Interviewer: The target is a DUF4426 domain-containing protein from an unclassified Massilia, possibly just one domain: MHITSWTFALALLALPATSWSQAHEQQFGAYTLHSSTVGSENLSPRTAREHGIERSPTRAVLNVTLSKDKQTIPAQVDVSARSLTGQTRQIGMQETRTGNDVSYTGSYEFDHGEVLDFTIHATPRGSDKVLSMAYRERMWGPGDLPEPAPRQGVPD

The starting minibinder is: MFKRFEIKAKSFNEAIKKVKEIVEKAGLKSEDVPTPSGVIIEAAGDDEFDEEDGLYDIIADVFKDGDIYVANLYVAKSLEEKVKKLIEEVASQ

Here is the predicted structure of the unmutated complex.
């Protein structure tokens, strides 16, 4: 089952430094494939709403870029995650453009503390050759989360 | 542009053999790259294979999915029809 989010536009997310972010990068000649994962609760409520992402302790947001010579370029992107128990989930990725930048964003539910093996495959637009990056992440648990920030508008 | 195909098998060895047969019949050279959950098989023509740019004509991600083993093949568009026929041949084995 593919979860398709037709509301994603996350290319310009400035992810908080205290977030549950994990990032991976691999260079392929002039190409660089970059992947980052953050907790959905690290998005501002406004950003989450604009992109149709439900903020929750168990939803993660994955952003993938392919760049050539430090400029992000369009690509076909496919992402899967596999648990140690052998269960595979495909992460629906949506293209997001902001100015001259392009990225691919998806979200997925996870179990706190589980280990997921990610495989990302990408093909630059105009090419039919494939890039591949694989890595393992341990998803955060409740004890890894900072206490939520106070809500805006506290005086009322 | 790539096309994704799925091959199911009863074991890692069977999945790898099916992928290697497809790659060989497509005229490509391959190498196996171990991953935490299985293996990735990367394939390209001989003249392109030793280029360390990471661009391949076929990449196969081989892993266990529940009770079966799966190879997801990511195939260059120019090889799509050839690989589709080869998959059908291998699936009949």
């Amino acid at each position: 089952m593919h979860i398709t989010s037709w509301t994603f536009a996350l290319a310009l997310l400035a992810l908080p430094a205290t977030s549950w972010s994990q990032a991976h990068e691999q260079q392929f000649g002039a190409y660089t494939l970059h992947s980052s994962t953050v907790g959905s609760e690290n998005l501002s409520p406004r950003t989450a709403r604009e992109h149709g992402i439900e903020r929750s302790p168990t939803r993660a947001v994955l952003n993938v870029t392919l760049s050539k010579d430090k400029q992000t370029i369009p690509a076909q992107v496919d992402v899967s995650a596999r648990s140690l128990t052998g269960q595979t989930r495909q992460i629906g990725m949506q293209e997001t453009r902001t100015g001259n930048d392009v990225s691919y964003t998806g979200s997925y539910e996870f179990d706190h503390g589980e280990v997921l093996d990610f495989t990302i495959h990408a093909t630059p637009r105009g090419s039919d050759k494939v890039l591949s990056m694989a890595y393992r992440e341990r998803m955060w648990g409740p004890g890894d989360l900072p206490e939520p920030a106070p809500r805006q508008g506290v005086p009322d | 542009m790539f096309k994704r195909f799925e091959i199911k098998a009863k074991s890692f060895n069977e999945a790898i053999k099916k992928v290697k047969e497809i790659v060989e019949k497509a005229g490509l050279k391959s190498e196996d790259v171990p991953t935490p959950s299985g293996v990735i098989i990367e394939a390209a023509g001989d003249d392109e294979f030793d280029e360390e740019d990471g661009l391949y004509d076929i990449i196969a991600d081989v892993f266990k999915d529940g009770d079966i083993y799966v190879a997801n093949l990511y195939v260059a568009k120019s090889l799509e029809e050839k690989v589709k026929k080869l998959i059908e041949e291998v699936a009949s084995q």

Where do they meet?

Designer: Along the target's strands, around Asp78, Arg82, His121 and Val130, and at its loop from Ser127 to Lys129. Structures and effects alike are computed, not measured. Each mutant is compared with the template, the best design so far. Replaced residues are the binder's, and the partners they touch are the target's.

Interviewer: What about aspartate 61 to tyrosine with aspartate 65 to asparagine?

Designer: Asp61 forms a salt bridge with Arg82 and a hydrogen bond with Thr119; Asp65 grazes Gly86 and Thr88. The mutant is predicted to bind worse. Its placement is uncertain, but bulky, neutral tyrosine may suit that polar spot poorly.

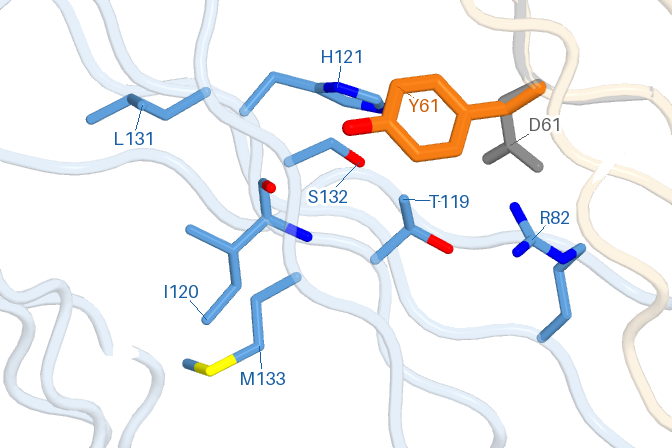
Aspartate 61 to tyrosine, overlaid on the template's pose near Arg82 and Thr119, with the old side chain gray, the new orange and target residues blue. Here and below, any dashes link polar atoms that lie close in one sampled model; the description keeps to bonds found in a majority of the models.

Interviewer: Leucine 55 to isoleucine, with serine 78 to methionine?

Designer: Leu55 rests against Lys129 and Leu131, and Ser78 hydrogen-bonds to Asp128. This pair is predicted to bind worse. No reliable arrangement emerges, though losing serine's hydroxyl could matter.

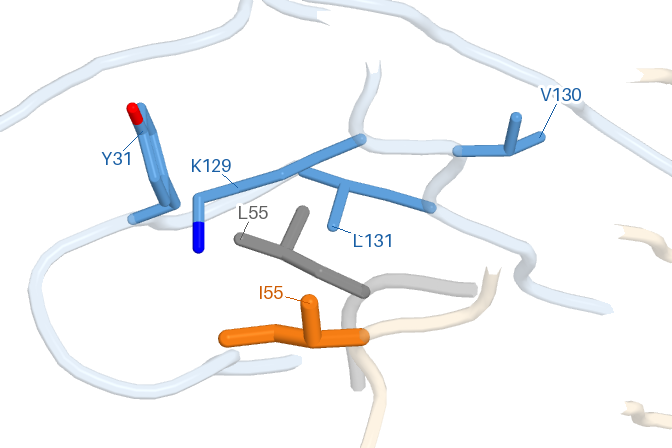
Leucine 55 to isoleucine, near Tyr31, Lys129 and Leu131.

Interviewer: Proline 36 to glutamate, with glutamate 52 to aspartate?

Designer: Pro36 lies against Asp117 and Arg136, while Glu52 brushes Gly29. The mutant is predicted to bind better and becomes the template. Glu36 forms a salt bridge with Arg136 and Asp52 has no lasting contact, so the new charge pair is the likelier cause.

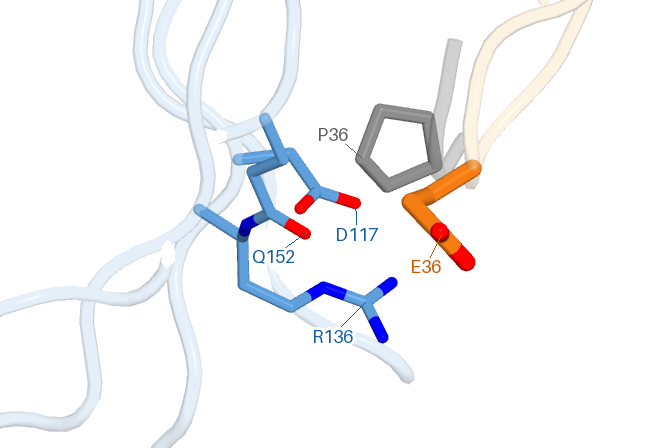
Proline 36 to glutamate, beside Asp117 and Arg136.

Interviewer: Phenylalanine 2 to alanine, with glutamate 36 to lysine?

Designer: Phe2 covers Gln76, Asp78, Ala122 and Thr123; Glu36 pairs with Arg136. Binding is predicted to be worse. The geometry is unresolved, but removing the ring and putting a positive charge near arginine could each hurt.

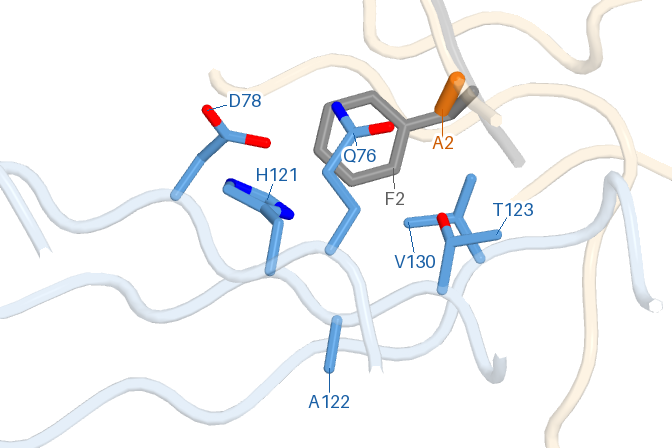
Phenylalanine 2 to alanine, near Gln76, Asp78 and Thr123.

Interviewer: And phenylalanine 2 to isoleucine, with glutamate 42 to glycine?

Designer: Phe2 covers that same patch, and Glu42 has no regular partner. This one is predicted to bind far worse, without a trustworthy placement. Isoleucine may not substitute for a flat ring, and glycine may loosen the binder's strand.

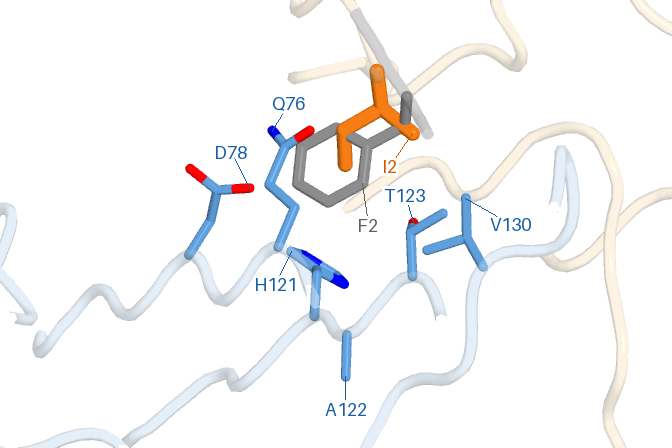
Phenylalanine 2 to isoleucine, near Gln76, Asp78 and Thr123.

Interviewer: Methionine 1 to asparagine, with tyrosine 56 to tryptophan?

Designer: Met1 touches Gln76 and makes a backbone hydrogen bond with Ser127; Tyr56 makes one with Val130. Predicted binding is about the same, so the template stays. Both bonds survive, presumably because they need no particular side chain.

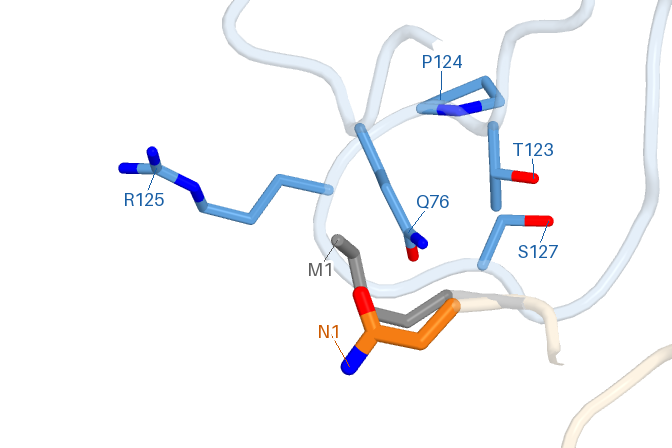
Methionine 1 to asparagine, near Gln76 and Ser127.

Interviewer: Aspartate 61 to glutamate, with tyrosine 74 to leucine?

Designer: In this template Asp61 hydrogen-bonds to His121. Tyr74 lies against His121 and Asp78, hydrogen-bonding to the latter. The mutant is predicted to bind far worse. Its position is unclear, but leucine lacks the hydroxyl and glutamate may reach too far.

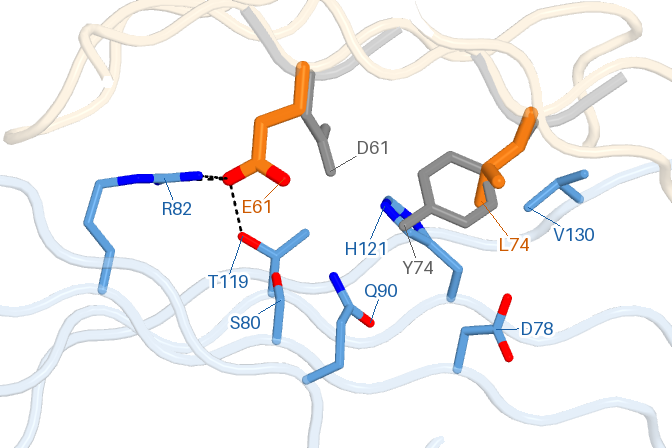
Tyrosine 74 to leucine and aspartate 61 to glutamate, near Asp78 and His121.

Interviewer: Serine 37 to aspartate, with phenylalanine 63 to arginine?

Designer: Both meet Arg82, Ser37 through a hydrogen bond and Phe63 through packing. The prediction is far worse binding, with no dependable arrangement. Arg63 might repel Arg82, and Asp37 might repel the target's nearby Asp117.

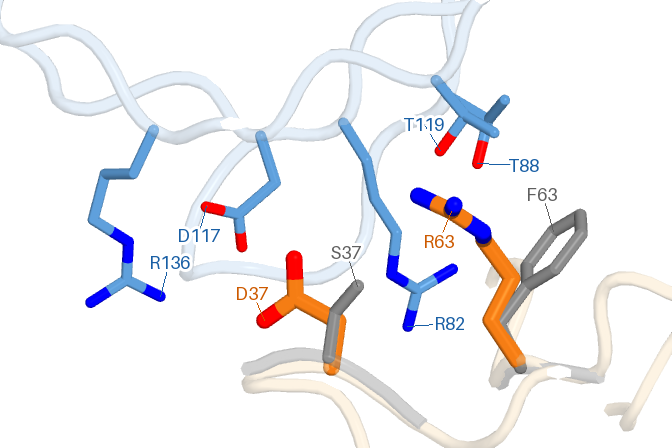
Phenylalanine 63 to arginine and serine 37 to aspartate, overlaid on the template's pose near Arg82 and Asp117.

Interviewer: Aspartate 61 to tyrosine, with tyrosine 74 to lysine?

Designer: Asp61 bonds to His121, and Tyr74 to Asp78. The pair is predicted to bind far worse. The complex is poorly defined; lysine could in principle pair with Asp78, but shape may matter more than charge here.

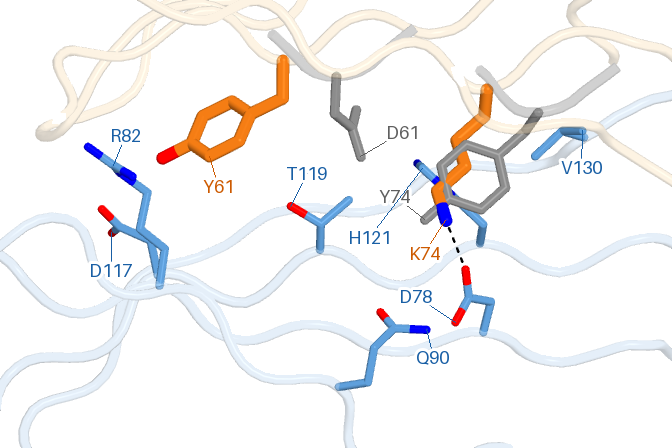
Tyrosine 74 to lysine and aspartate 61 to tyrosine, near Asp78 and His121.

Interviewer: Serine 37 to aspartate, with glutamate 42 to tyrosine?

Designer: Ser37 bonds to Arg82, while Glu42 has no steady partner. This mutant is predicted to bind far worse and cannot be placed reliably. Asp37 appears in another setback, which casts suspicion on it without clearing Tyr42.

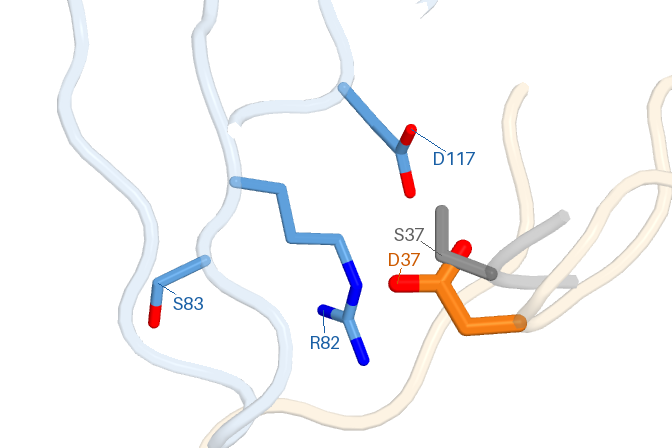
Serine 37 to aspartate, overlaid on the template's pose near Arg82 and Asp117.

Interviewer: Glutamate 42 to glutamine, with isoleucine 59 to proline?

Designer: Glu42 makes no lasting contact, and Ile59 sits against His121, Val130 and Ser132. The mutant is predicted to bind far better and is the new template. Gln42 grazes Ser132, and Pro59 keeps His121 and Val130. Elsewhere, the binder's Asp61 settles against His121 and its Ser37 against Asp117. Compact proline may allow a closer fit, or removing a charge may help; the two cannot be separated.

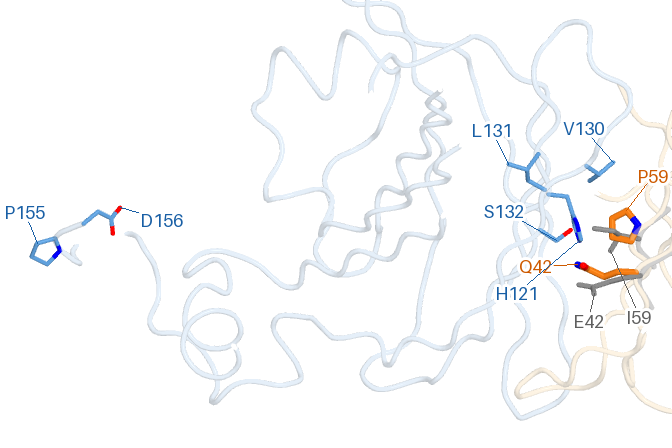
Isoleucine 59 to proline and glutamate 42 to glutamine, near His121, Val130 and Ser132.

Interviewer: Aspartate 65 to alanine, with tyrosine 74 to histidine?

Designer: Asp65 skims Gly86 and Thr88; Tyr74 meets Asp78 and His121. Together the replacements are predicted to bind far worse. Ala65 still skims Gly86, and His74 touches His121 but loses Asp78. The binder's Asp61 also loses His121, and its Phe2 loses Ala122. Tyrosine's long reach to Asp78 probably steadies the whole patch.

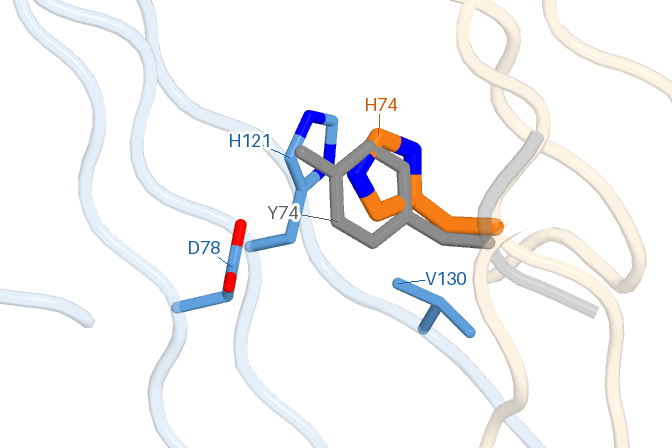
Tyrosine 74 to histidine, near Asp78, His121 and Val130.

Interviewer: Threonine 35 to isoleucine, with serine 37 to glutamine?

Designer: Thr35 rests on Ala134, and Ser37 on Asp117. Predicted binding is far worse. With the placement in doubt, I can only suggest that this binder loop has little room for larger side chains.

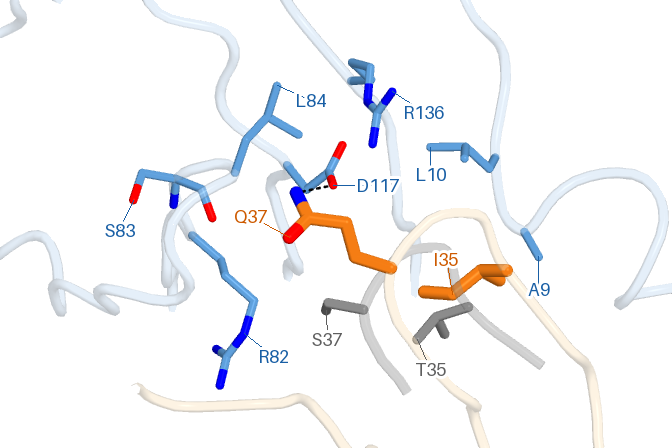
Serine 37 to glutamine and threonine 35 to isoleucine, near Arg82, Asp117 and Arg136.

Interviewer: Glutamate 24 to lysine, with alanine 91 to leucine?

Designer: Both sit in binder helices, with no steady target contact. The mutant is predicted to bind better, and it takes over as template. Neither new residue engages the target, so contacts do not explain the gain.

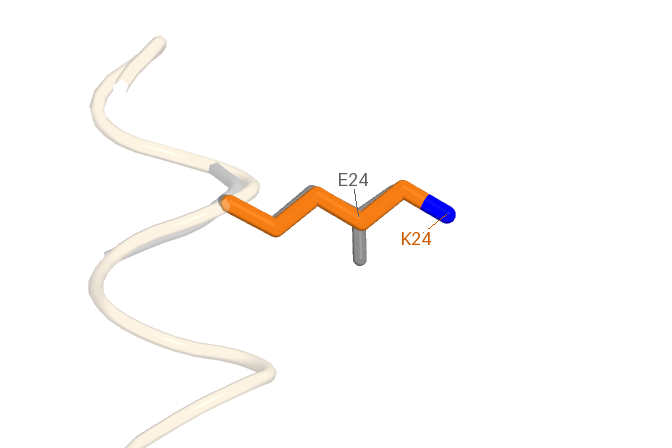
Glutamate 24 to lysine, with no target residue close enough to draw.

Interviewer: Aspartate 67 to asparagine, with asparagine 72 to proline?

Designer: Neither Asp67, in a loop, nor Asn72, in a strand, has a regular target partner. The pair is predicted to bind far worse, with no clear arrangement. Proline lacks a backbone amide hydrogen, which this strand position may need.

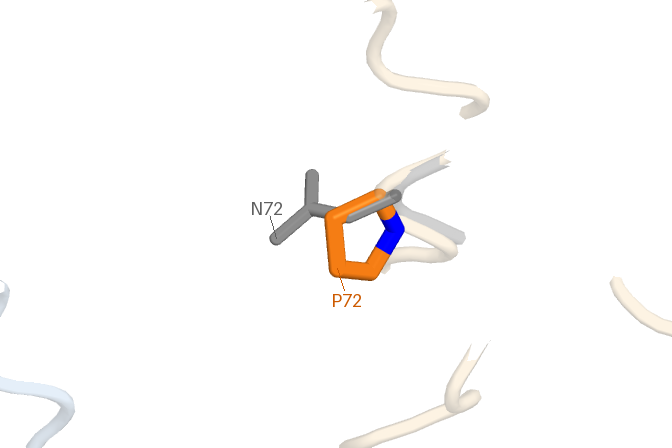
Asparagine 72 to proline, overlaid on the template's pose, with no target residue nearby.

Interviewer: Asparagine 72 to proline, with lysine 77 to glutamate?

Designer: Asn72 stays off the target, and Lys77 brushes Asp128. Binding is again predicted to be far worse. The placement is unreliable; besides the proline, glutamate could repel Asp128.

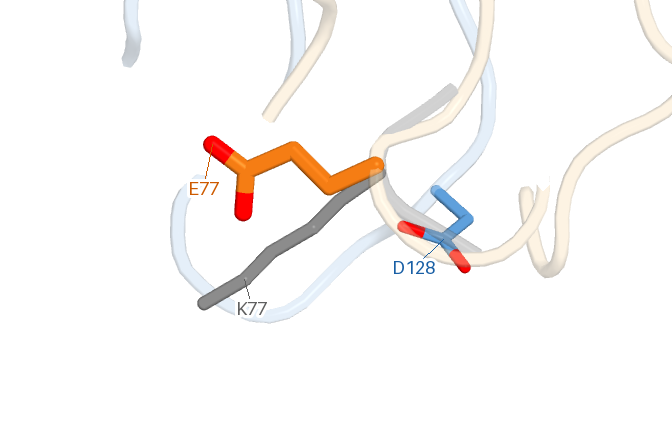
Lysine 77 to glutamate, overlaid on the template's pose beside Asp128.

Interviewer: Lysine 18 to leucine, with asparagine 72 to proline?

Designer: Neither Lys18, in a helix, nor Asn72 holds the target. This mutant too is predicted to bind far worse, its position unresolved. Pro72 is the common thread, suggesting damage to the fold that presents the neighbouring Tyr74.

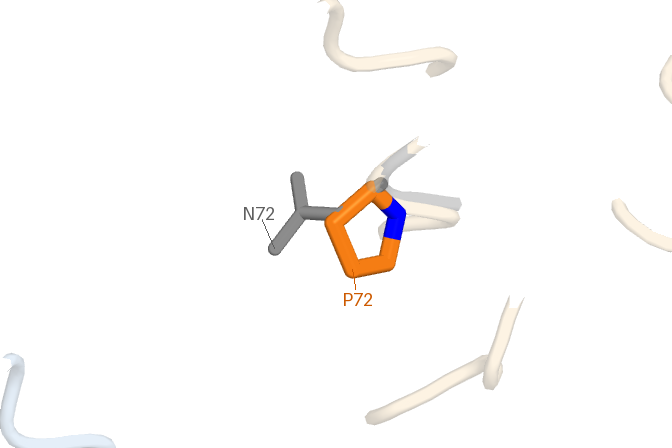
Asparagine 72 to proline, overlaid on the template's pose, away from any target residue.

Interviewer: Phenylalanine 2 to tyrosine, with isoleucine 40 to leucine?

Designer: Phe2 now spans Gln76, Asp78, His121, Ala122, Thr123 and Val130, while Ile40 grazes Thr119, Ser132 and Ala134. The mutant is predicted to bind worse. Tyr2 gains a hydrogen bond to Asp78's backbone but loses His121 and Ala122, and Leu40 brushes His121 and Ser132. The binder's Asp61 switches from His121 to Thr119. The added bond may not repay the disturbed packing around His121.

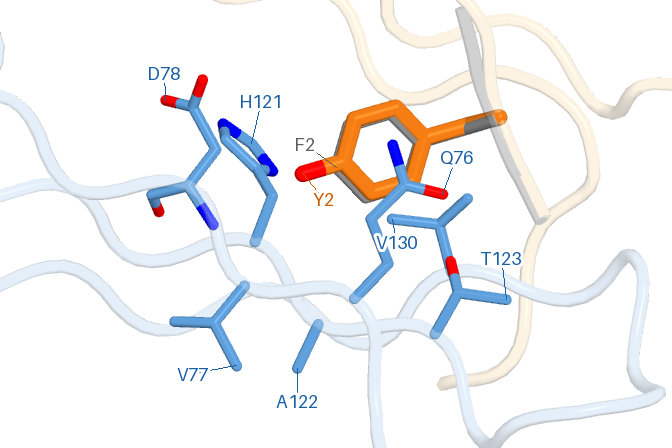
Phenylalanine 2 to tyrosine, near Asp78, His121 and Ala122.

Interviewer: Which design comes out best overall?

Designer: The one carrying Lys24, Glu36, Gln42, Asp52, Pro59 and Leu91. It is predicted to bind far better than the start, with a confidently modelled interface: MFKRFEIKAKSFNEAIKKVKEIVKKAGLKSEDVPTESGVIIQAAGDDEFDEDDGLYDIPADVFKDGDIYVANLYVAKSLEEKVKKLIEEVLSQ

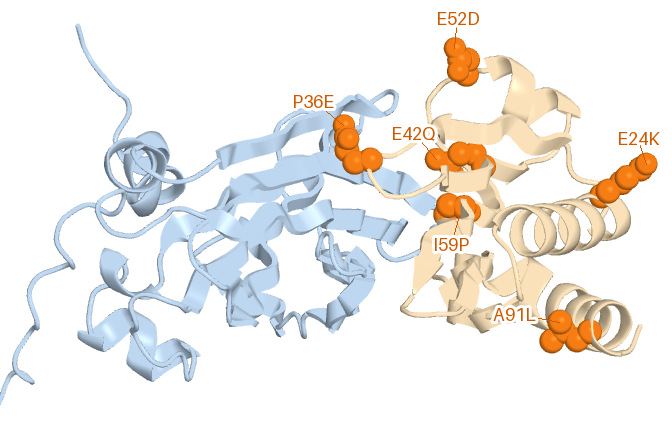
The final complex, with the target pale blue, the binder pale orange and side chains that differ from the start as orange spheres.

Interviewer: What does this target want from a binder?

Designer: The predictions favor a close fit around the target's Asp78, His121 and Val130. That means phenylalanine at binder position 2, tyrosine at 74 to reach Asp78, a short aspartate at 61 for His121, and proline at 59 accompanied by glutamine at 42.

Around that core, they favor glutamate at 36 facing Arg136, with a small serine at 37 and phenylalanine at 63 beside Arg82. The binder's Glu48 and Asp57 pair with Lys129, and its Ser78 bonds to Asp128. Positions 1 and 56 bond through their backbones and seem tolerant of other side chains.

The predictions argue against replacing either central aromatic residue, enlarging 37 or 61, placing positive charges opposite the target's arginines, or putting proline at 72. Since the replacements come in pairs, each individual preference remains an inference.